# Mutating a nanobody against a sigma factor 54 core-binding domain protein

Target, an RNA polymerase sigma factor 54 core-binding domain-containing protein from an Alphaproteobacteria bacterium: MERKHTDFDNLFNIVSWSMTLQDHLREQLNFEVTDQTDYMIGLHLIDLVNEEGYLTEEVDAVAAQLGCKQTQIALVLSRLQHFNPPGVFARNPSECLKLQIRALDWLNPAIKILLDNLKLLAEHNFPALVKLCAMSIIEINDIAEQIKT

Starting binder, a nanobody (VHH) of 125 residues: QVQLQESGGGLVQAGGSLRLSCAASGHTFIINAVGWFRQAPGKEREFVGAIRWISGSTSYADSVKDRFTISRDNAKNTVYLEMNNLKPEDTAVYYCAARGFRLLPGRSPKVANYWGQGTQVTVSS

Predicted complex (target, then binder):
């Protein structure tokens, strides 16, 4: 089988260059965080992120596990939510989308088109928005909710 | 969302040197590794080497170890493949490829793979 996608994935998985989401997050932590306590909190939070990139443990539970103040956990979490890929450490899909919108430099043409056409959004003209933005109705509604907040 | 552009290919004499470039543009923040691959006529595409985007760690296929070097220019979002002591068996189309993660709200994350168009390297004896 000579499909390009299969060959690339297979070769990377065989060679020692395979990289998990957690591996990528740990590299970012190493370059971004110098305080030893914050670093150890970051490592713990990275271990708690699930396969979808979500953090489902509550901040107070993490604080109890580590013997740290909730405010310190919340601050470290807020820093890690700026990591790549955008949306990582979100607690739910809506927060994931919000983090992705915040992280984008408005270079995403679909989001720029939506923001240029807010009148259509206010009129609930979703068929026009779907066509213009090349986005699903679900995606448009999620962005609209984040804009309102 | 990532675009890759190879350059630097061409014809070179055996024993010579050549440097390939892979310029990344677009949403480069999703990249976690860049690799070089090659495909000779009638053969399967094979791994040449890779560099991790953040750490800069490199890995090479045994056939090119000690002759090829991969590096990254952070300011230009460009990865280089320096090829030294070239041999006729190095003749191939060379591709750069980028691997990254994309999170989709409410869905499992995807490994995103992006390929350049390829650049021909020909080593004459």
């Amino acid at each position: 089988m000579e499909r390009k996608h299969t060959d690339f994935d297979n070769l990377f998985n065989i060679v020692s260059w395979s990289m998990t989401l957690q591996d990528h997050l740990r590299e970012q932590l190493n370059f971004e965080v110098t305080d030893q306590t914050d670093y150890m909190i970051g490592l713990h939070l990275i271990d708690l992120v699930n396969e979808e990139g979500y953090l489902t443990e509550e901040v107070d539970a993490v604080a109890a596990q580590l013997g740290c103040k909730q405010t310190q956990i919340a601050l470290v979490l807020s820093r890690l939510q700026h990591f790549n890929p955008p949306g990582v450490f979100a607690r739910n899909p809506s927060e994931c989308l919000k983090l992705q919108i915040r992280a984008l430099d408005w270079l995403n043409p679909a989001i720029k088109i939506l923001l240029d056409n807010l009148k259509l959004l206010a009129e609930h003209n979703f068929p026009a928005l779907v066509k213009l933005c090349a986005m699903s109705i679900i995606e448009i509604n999620d962005i609209a909710e984040q804009i309102k907040t | 969302q990532v675009q890759l552009q190879e350059s630097g290919g061409g014809l070179v004499q055996a024993g010579g040197s050549l440097r390939l470039s892979c310029a990344a543009s677009g949403h480069t923040f999703i990249i976690n590794a860049v690799g070089w691959f090659r495909q000779a006529p009638g053969k399967e595409r094979e791994f040449v080497g890779a560099i991790r985007w953040i750490s800069g760690s490199t890995s090479y296929a045994d056939s090119v170890k000690d002759r090829f070097t991969i590096s990254r220019d952070n300011a230009k979002n460009t990865v280089y493949l320096e090829m030294n002591n070239l041999k006729p068996e190095d003749t191939a189309v060379y591709y750069c490829a980028a691997r990254g993660f994309r999170l989709l709200p409410g869905r499992s994350p995807k490994v995103a793979n992006y390929w350049g168009q390829g650049t021909q390297v020909t080593v004459s004896s």

Every structure and outcome here is a computational prediction, not an assay result. Numbering is sequential along each chain, and mutations are always in the binder.

## The site

In the starting model, the binder's framework covers the target's helical Phe8, Leu11, Phe12 and Val15. CDR2 lies against target Trp17, Met19 and the helix bearing Glu27, while CDR1 reaches Met19, His24, Asn84 and Pro86. CDR3 stretches from target Phe12 across the Pro85–Val88 loop to Tyr54 and the helix bearing Leu97.

## Ile54Pro and Gly106Met

The model suggests that Ile54Pro and Gly106Met leave affinity far lower than before. Originally, Ile54 in CDR2 rests on target Glu27, Gln28 and Phe31, and the backbone of Gly106 in CDR3 hydrogen-bonds to target Tyr54. The candidate has no reliable pose. Adding proline or removing glycine restricts a backbone, so either loop may be distorted.

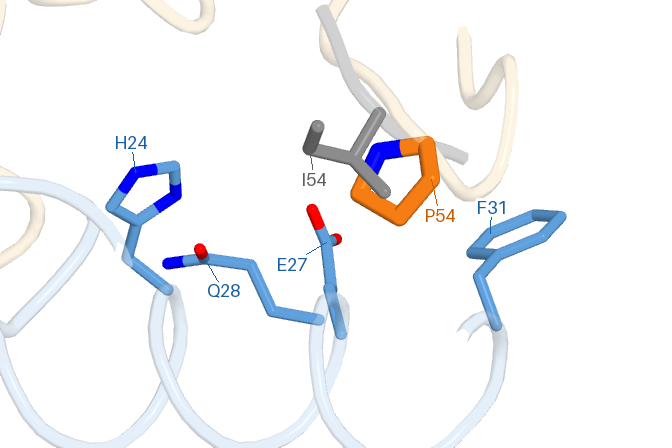
Ile54Pro laid onto the earlier pose near target Glu27, Gln28 and Phe31, with the old side chain gray, the new one orange and target residues blue. Dashes in these pictures mark polar contacts in a single prediction; only those that persist from model to model count as bonds in the text.

## Ile54Ser and Gly106Leu

On the matter of Ile54Ser and Gly106Leu, predicted binding suffers greatly. Again the model cannot place the binder with confidence. Serine gives up isoleucine's nonpolar surface and leucine adds bulk to CDR3, but their effects cannot be separated.

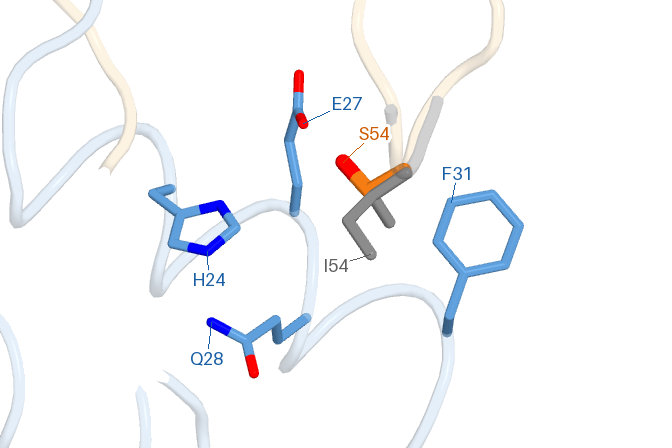
Ile54Ser laid onto the earlier pose near target Glu27, Gln28 and Phe31.

## Arg52Glu and Pro105Gly

Arg52Glu and Pro105Gly, compared with the running best, produce much looser predicted binding. Arg52 in CDR2 normally lies against target Trp17 and Met19, hydrogen-bonds to the Ser18 backbone and forms a salt bridge with Glu27. Pro105 in CDR3 fits against target Pro93, Cys96 and Leu97. No dependable pose remains, plausibly because glutamate repels Glu27 and glycine removes the ring's packing.

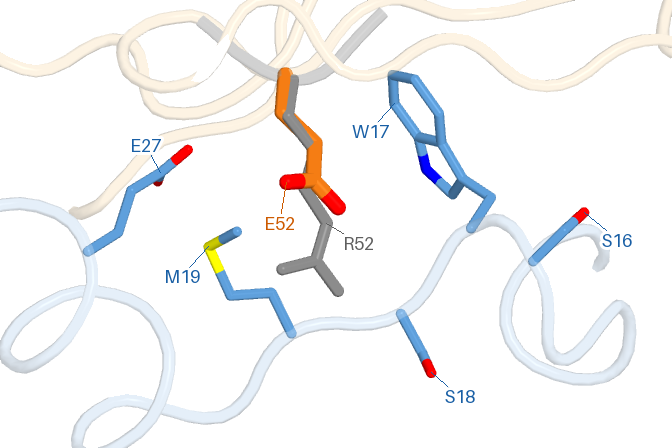
Arg52Glu near target Trp17, Ser18, Met19 and Glu27.

## Ile54Val and Gly100Ala

The model suggests that Ile54Val and Gly100Ala leave affinity higher than before. Valine keeps target Glu27 and Gln28 but loses Phe31, and CDR3 position 100 makes no lasting contact either way. Binder Phe47 moves from target Val15 to Ile14 and binder Pro105 gains target Gln100, while binder Phe37 and Asn113 lose contacts.

These exchanges do not clearly explain the gain, though alanine may steady CDR3. Both mutations enter the running best.

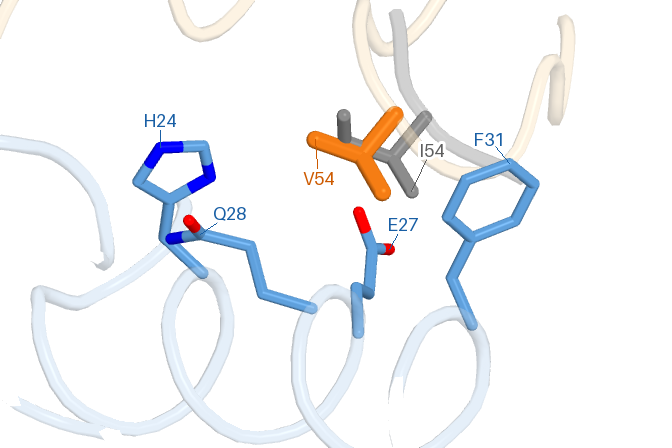
Ile54Val near target Glu27, Gln28 and Phe31.

## Arg99Ser and Val111Glu

On the matter of Arg99Ser and Val111Glu, predicted binding suffers severely, and no convincing pose emerges. In the running best, Arg99 in CDR3 touches target Trp17 and hydrogen-bonds to the Met19 backbone, both probably beyond serine's reach. Val111, also in CDR3, has no steady contact, so any cost of its new charge is unexplained.

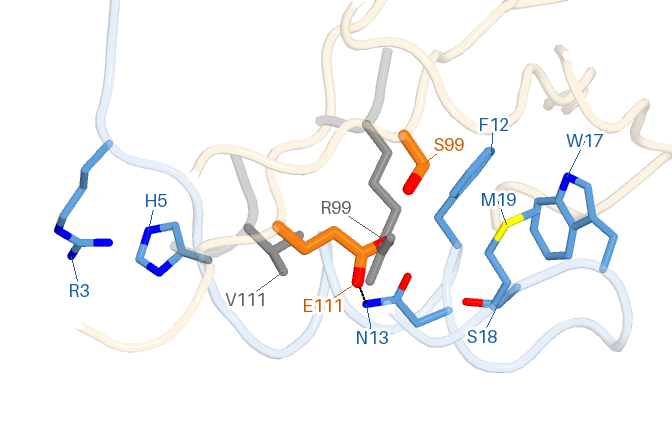
Arg99Ser and Val111Glu with target Phe12, Trp17 and Met19.

## Ala50Thr and Leu103Asn

Ala50Thr and Leu103Asn, compared with the running best, produce looser predicted binding. CDR2 position 50 goes from packing against target Trp17 to grazing it. Leu103 in CDR3 had covered target Pro85, Gly87 and Val88, with a backbone hydrogen bond to Gln100, whereas asparagine only brushes this area. The pose shifts and binder Pro105 loses much of its packing. A polar amide probably suits this nonpolar loop poorly.

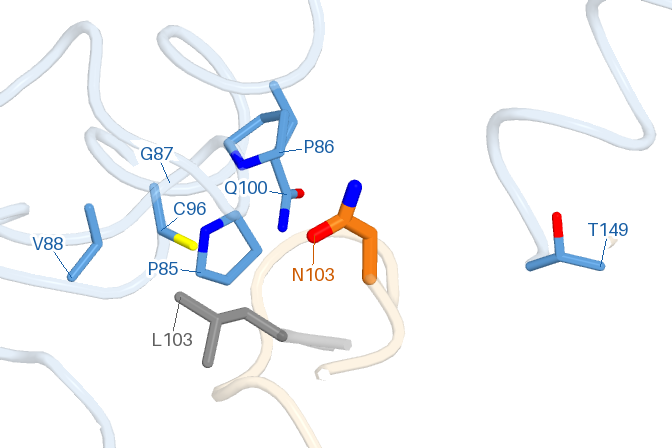
Leu103Asn near target Pro85, Gly87, Val88 and Gln100.

## Ser55Arg and Pro109Asp

The model suggests that Ser55Arg and Pro109Asp leave affinity lower than before. In CDR2, arginine replaces serine's hydrogen bond to target Glu27 with a salt bridge. In CDR3, aspartate loses proline's packing on target Glu51 and Glu52, which may repel it. Binder Gly106 also loses its bond to target Tyr54, so the new salt bridge apparently cannot offset the disturbance.

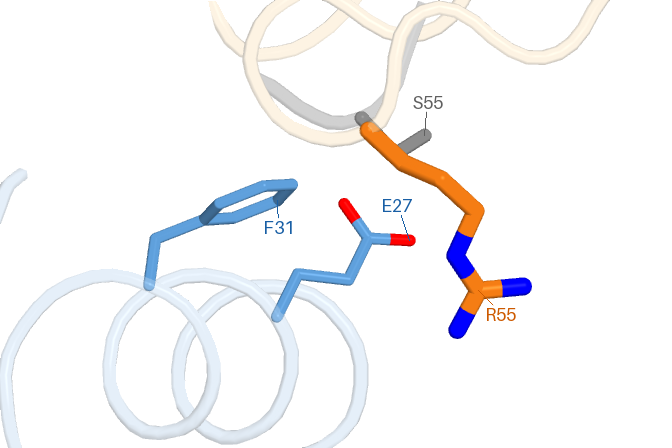
Ser55Arg near target Glu27 and Phe31.

## Arg102Leu and Val111Gly

On the matter of Arg102Leu and Val111Gly, predicted binding suffers. Within CDR3, Arg102 had only skimmed target Thr149, and neither Leu102 nor either residue at 111 holds a contact. Small rearrangements elsewhere do not explain the decline, although glycine could make the loop too flexible.

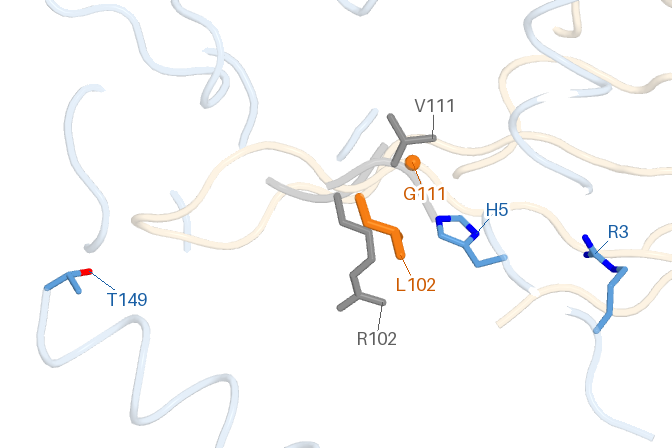
Val111Gly and Arg102Leu with target Arg3, His5 and Thr149.

## Val54Ile and Arg102Leu

Val54Ile and Arg102Leu, compared with the running best, produce roughly equivalent predicted binding. Isoleucine regains target Phe31, and leucine drops the faint contact with target Thr149. Unless their effects cancel, both are close to neutral, which points toward Val111Gly for the preceding loss and Gly100Ala for the earlier gain. The running best keeps Val54 and Arg102.

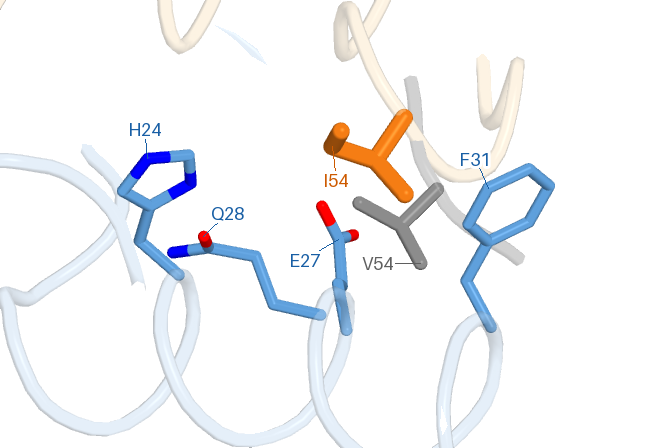
Val54Ile near target Glu27, Gln28 and Phe31.

## Gly35Leu and Gly106Trp

The model suggests that Gly35Leu and Gly106Trp leave affinity lower than before. CDR1 position 35 trades a slight touch on target Trp17 for packing on Phe12. Trp106 reaches target Pro93 and Leu97 but loses the backbone bond to target Tyr54, and the pose shifts. Every replacement of Gly106 so far accompanies a decline, suggesting that its small size or backbone freedom matters.

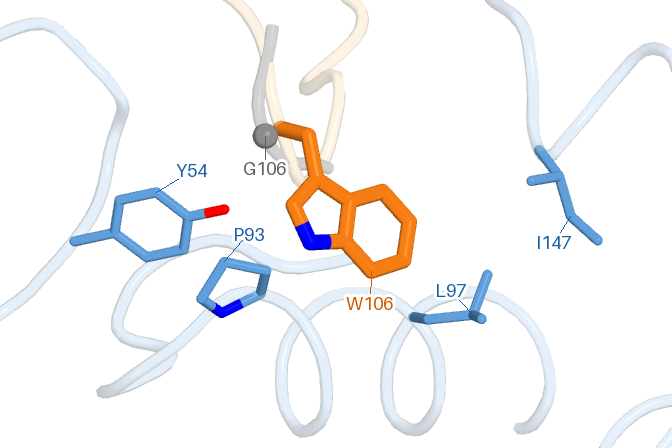
Gly106Trp near target Tyr54, Pro93 and Leu97.

## Phe29Tyr and Arg99Thr

On the matter of Phe29Tyr and Arg99Thr, predicted binding suffers. Tyr29 in CDR1 preserves the backbone bond to target Asn84 and the packing on Pro86, and adds Leu107. Thr99 leaves target Trp17 and the Met19 backbone for Phe12 as the pose shifts. Threonine's hydroxyl may sit poorly against that ring, though tyrosine could share the cost.

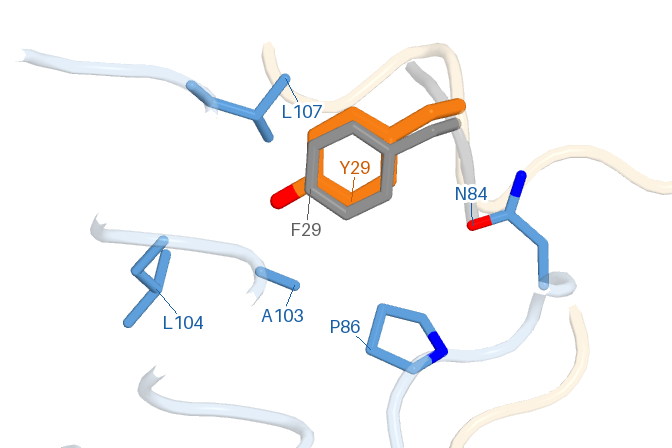
Phe29Tyr near target Asn84, Pro86 and Leu107.

## Gly35Tyr and Ser57Gly

Gly35Tyr and Ser57Gly, compared with the running best, produce much looser predicted binding. Tyr35 meets target Phe12, while CDR2 position 57 makes only glancing contact before and after. The pose shifts, giving the framework polar links to target Arg3 and His5 but breaking binder Arg99's bond to target Met19. As with leucine, bulk at 35 may push the binder out of position.

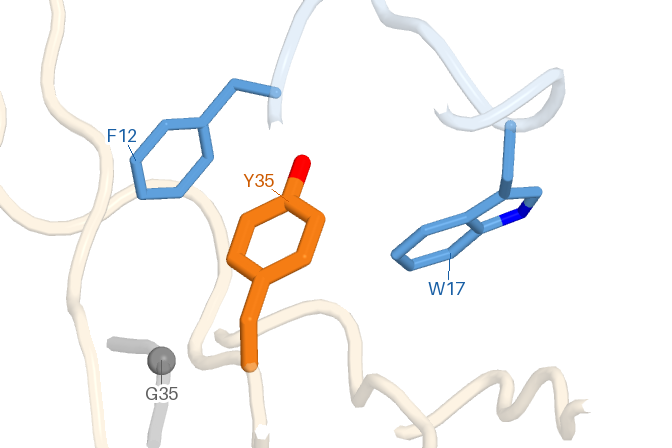
Gly35Tyr near target Phe12 and Trp17.

## Arg52Glu and Pro105Glu

The model suggests that Arg52Glu and Pro105Glu leave affinity far lower than before, with no trustworthy pose. Binder position 52 again presents a negative charge to target Glu27, and position 105 brings another to the nonpolar patch at target Pro93, Cys96 and Leu97. Either mismatch could be responsible.

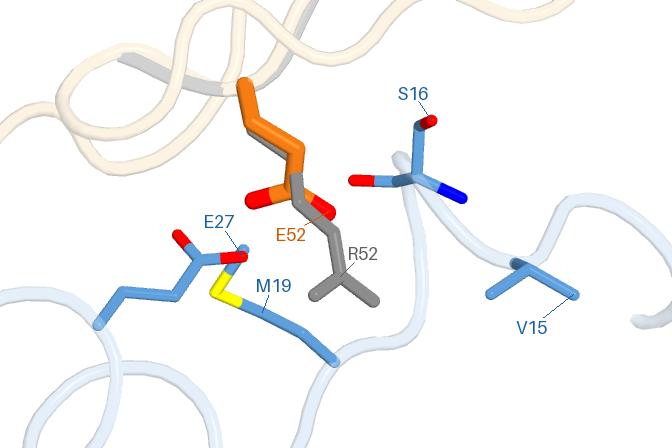
Arg52Glu laid onto the earlier pose near target Val15, Ser16, Met19 and Glu27.

## Ser55Ala and Arg99Lys

On the matter of Ser55Ala and Arg99Lys, predicted binding suffers. Alanine still touches target Glu27 but has no hydroxyl to bond with it. Lysine keeps target Trp17 and loses the bond to the Met19 backbone. New CDR1 contacts apparently do not compensate for the lost hydrogen bonds.

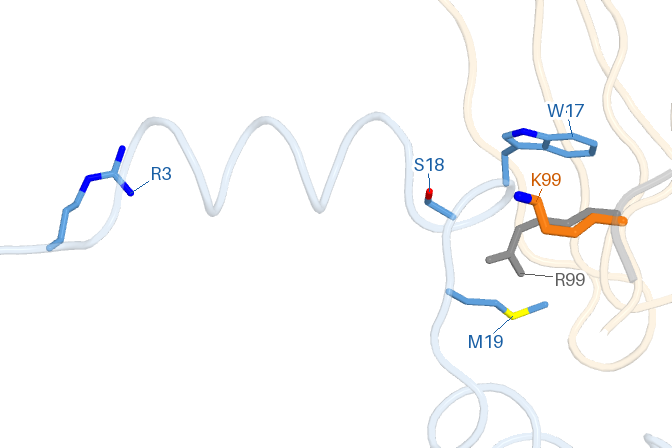
Arg99Lys near target Trp17, Ser18 and Met19.

## Asn32Ser and Arg99Val

Asn32Ser and Arg99Val, compared with the running best, produce much tighter predicted binding. Asn32 in CDR1 had rested on target Met19 and His24, which serine only grazes. Val99 gives up target Trp17 and the Met19 bond to settle against Leu11, Phe12 and Val15. The pose shifts, bringing binder Ala33 onto target Val15 and Ser16, and binder Ile30 onto target Pro86.

Valine plausibly suits this hydrophobic helix face better than serine, threonine or lysine, and the smaller Ser32 may allow a closer approach. Neither mutation is tested alone, and both enter the running best.

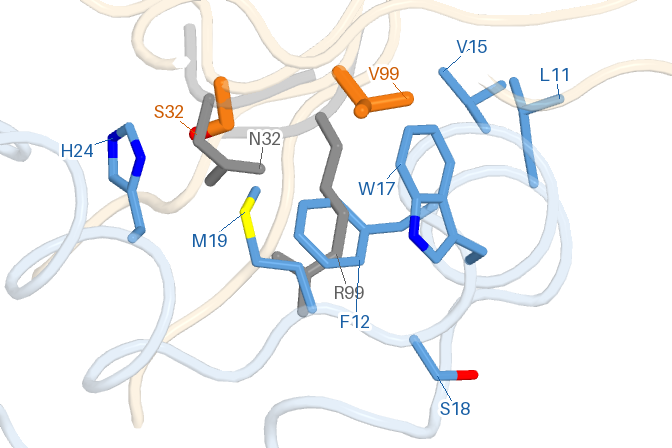
Arg99Val and Asn32Ser near target Leu11, Phe12, Val15, Met19 and His24.

## Arg52Lys and Phe101Arg

The model suggests that Arg52Lys and Phe101Arg leave affinity far lower than before. Lys52 keeps the salt bridge with target Glu27 but loses arginine's backbone bond, now made to target Ser16. Phe101 in CDR3 had nestled among target Phe12, Met19, Thr20, Leu21, His24 and Pro85. Arg101 retains packing only on Leu21 and Pro85, and its new bond to the Met19 backbone seems a poor substitute for the ring.

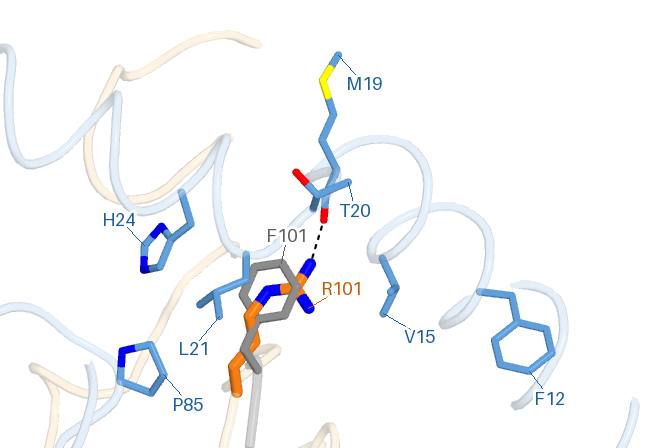
Phe101Arg near target Phe12, Met19, Leu21, His24 and Pro85.

## Thr58Phe and Ala97Leu

On the matter of Thr58Phe and Ala97Leu, predicted binding suffers greatly. Thr58 in CDR2 and Ala97 in CDR3 had only lightly touched target Trp17 and Val15, respectively. The candidate yields no credible pose, perhaps because the larger side chains crowd the interface or the binder's own fold.

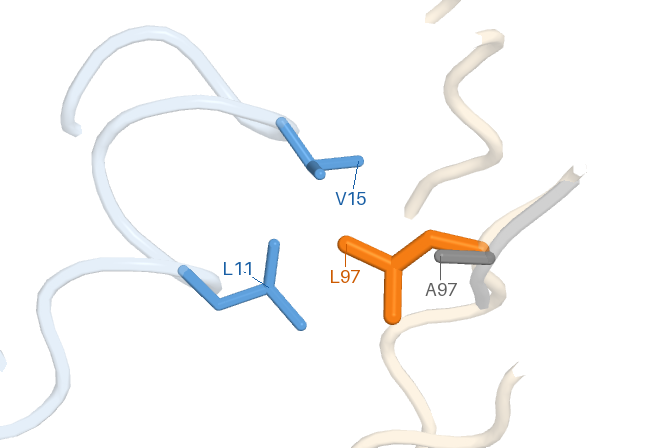
Ala97Leu laid onto the earlier pose near target Leu11 and Val15.

## Ala50Gly and Arg52Lys

Ala50Gly and Arg52Lys, compared with the running best, produce looser predicted binding. Without its methyl group, position 50 only brushes target Val15 and Trp17. Lys52 retains target Trp17 and Met19 but loses both the Ser16 bond and the Glu27 salt bridge. Both lysine candidates lack that backbone bond, suggesting that arginine offers more than charge.

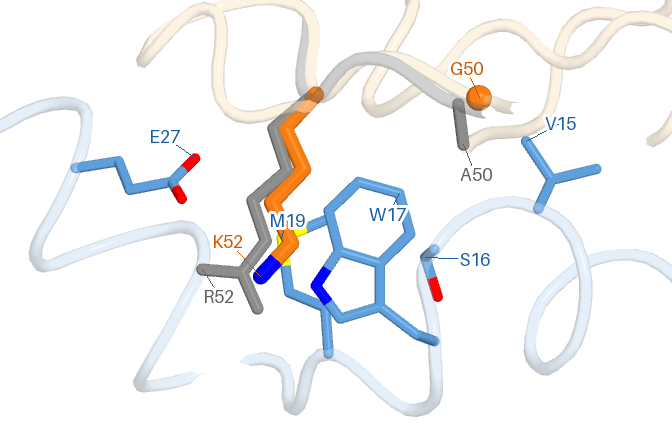
Arg52Lys and Ala50Gly near target Val15, Ser16, Trp17 and Glu27.

## The overall best

The best design carries Asn32Ser, Ile54Val, Arg99Val and Gly100Ala. It is predicted to bind far better than the start, with a confidently modelled interface.

Final sequence: QVQLQESGGGLVQAGGSLRLSCAASGHTFIISAVGWFRQAPGKEREFVGAIRWVSGSTSYADSVKDRFTISRDNAKNTVYLEMNNLKPEDTAVYYCAAVAFRLLPGRSPKVANYWGQGTQVTVSS

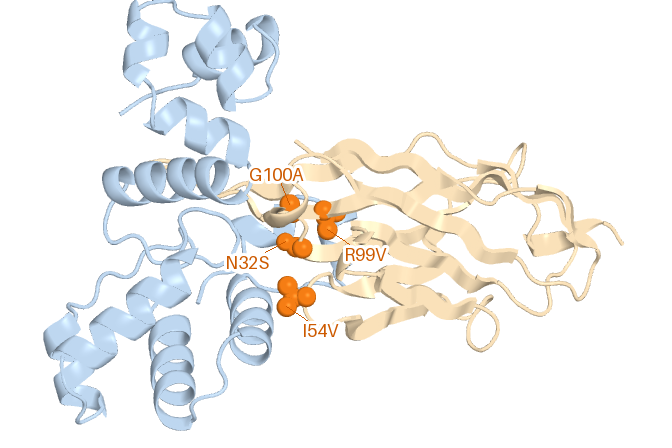
The final complex, with the target pale blue, the binder pale orange and side chains that differ from the start as orange spheres.

## What this target wants

Because mutations come in pairs, preferences at single positions are inferences. The predictions favor nonpolar cover for the target's Leu11–Val15 helix face, supplied by binder Phe37, Phe47 and Val99, the last paired with a small Ser32. They also favor an aromatic Phe101 beside target Met19 and Leu21, an aliphatic Leu103 on the Pro85–Val88 loop, and prolines at binder 105 and 109.

The favored polar anchors are binder Arg52 and Ser55 at target Glu27, and backbone bonds from binder Phe29, Leu103 and Gly106 to target Asn84, Gln100 and Tyr54, respectively. Binder position 50 fares best with alanine, 54 accepts valine or isoleucine, and 111 is best left as valine.

The predictions disfavor acidic residues facing the target's glutamates, polar or charged replacements at binder 101, 103 and 105, and added bulk at 35, 58, 97 and 106. New contacts appear to help only when the surrounding fit survives.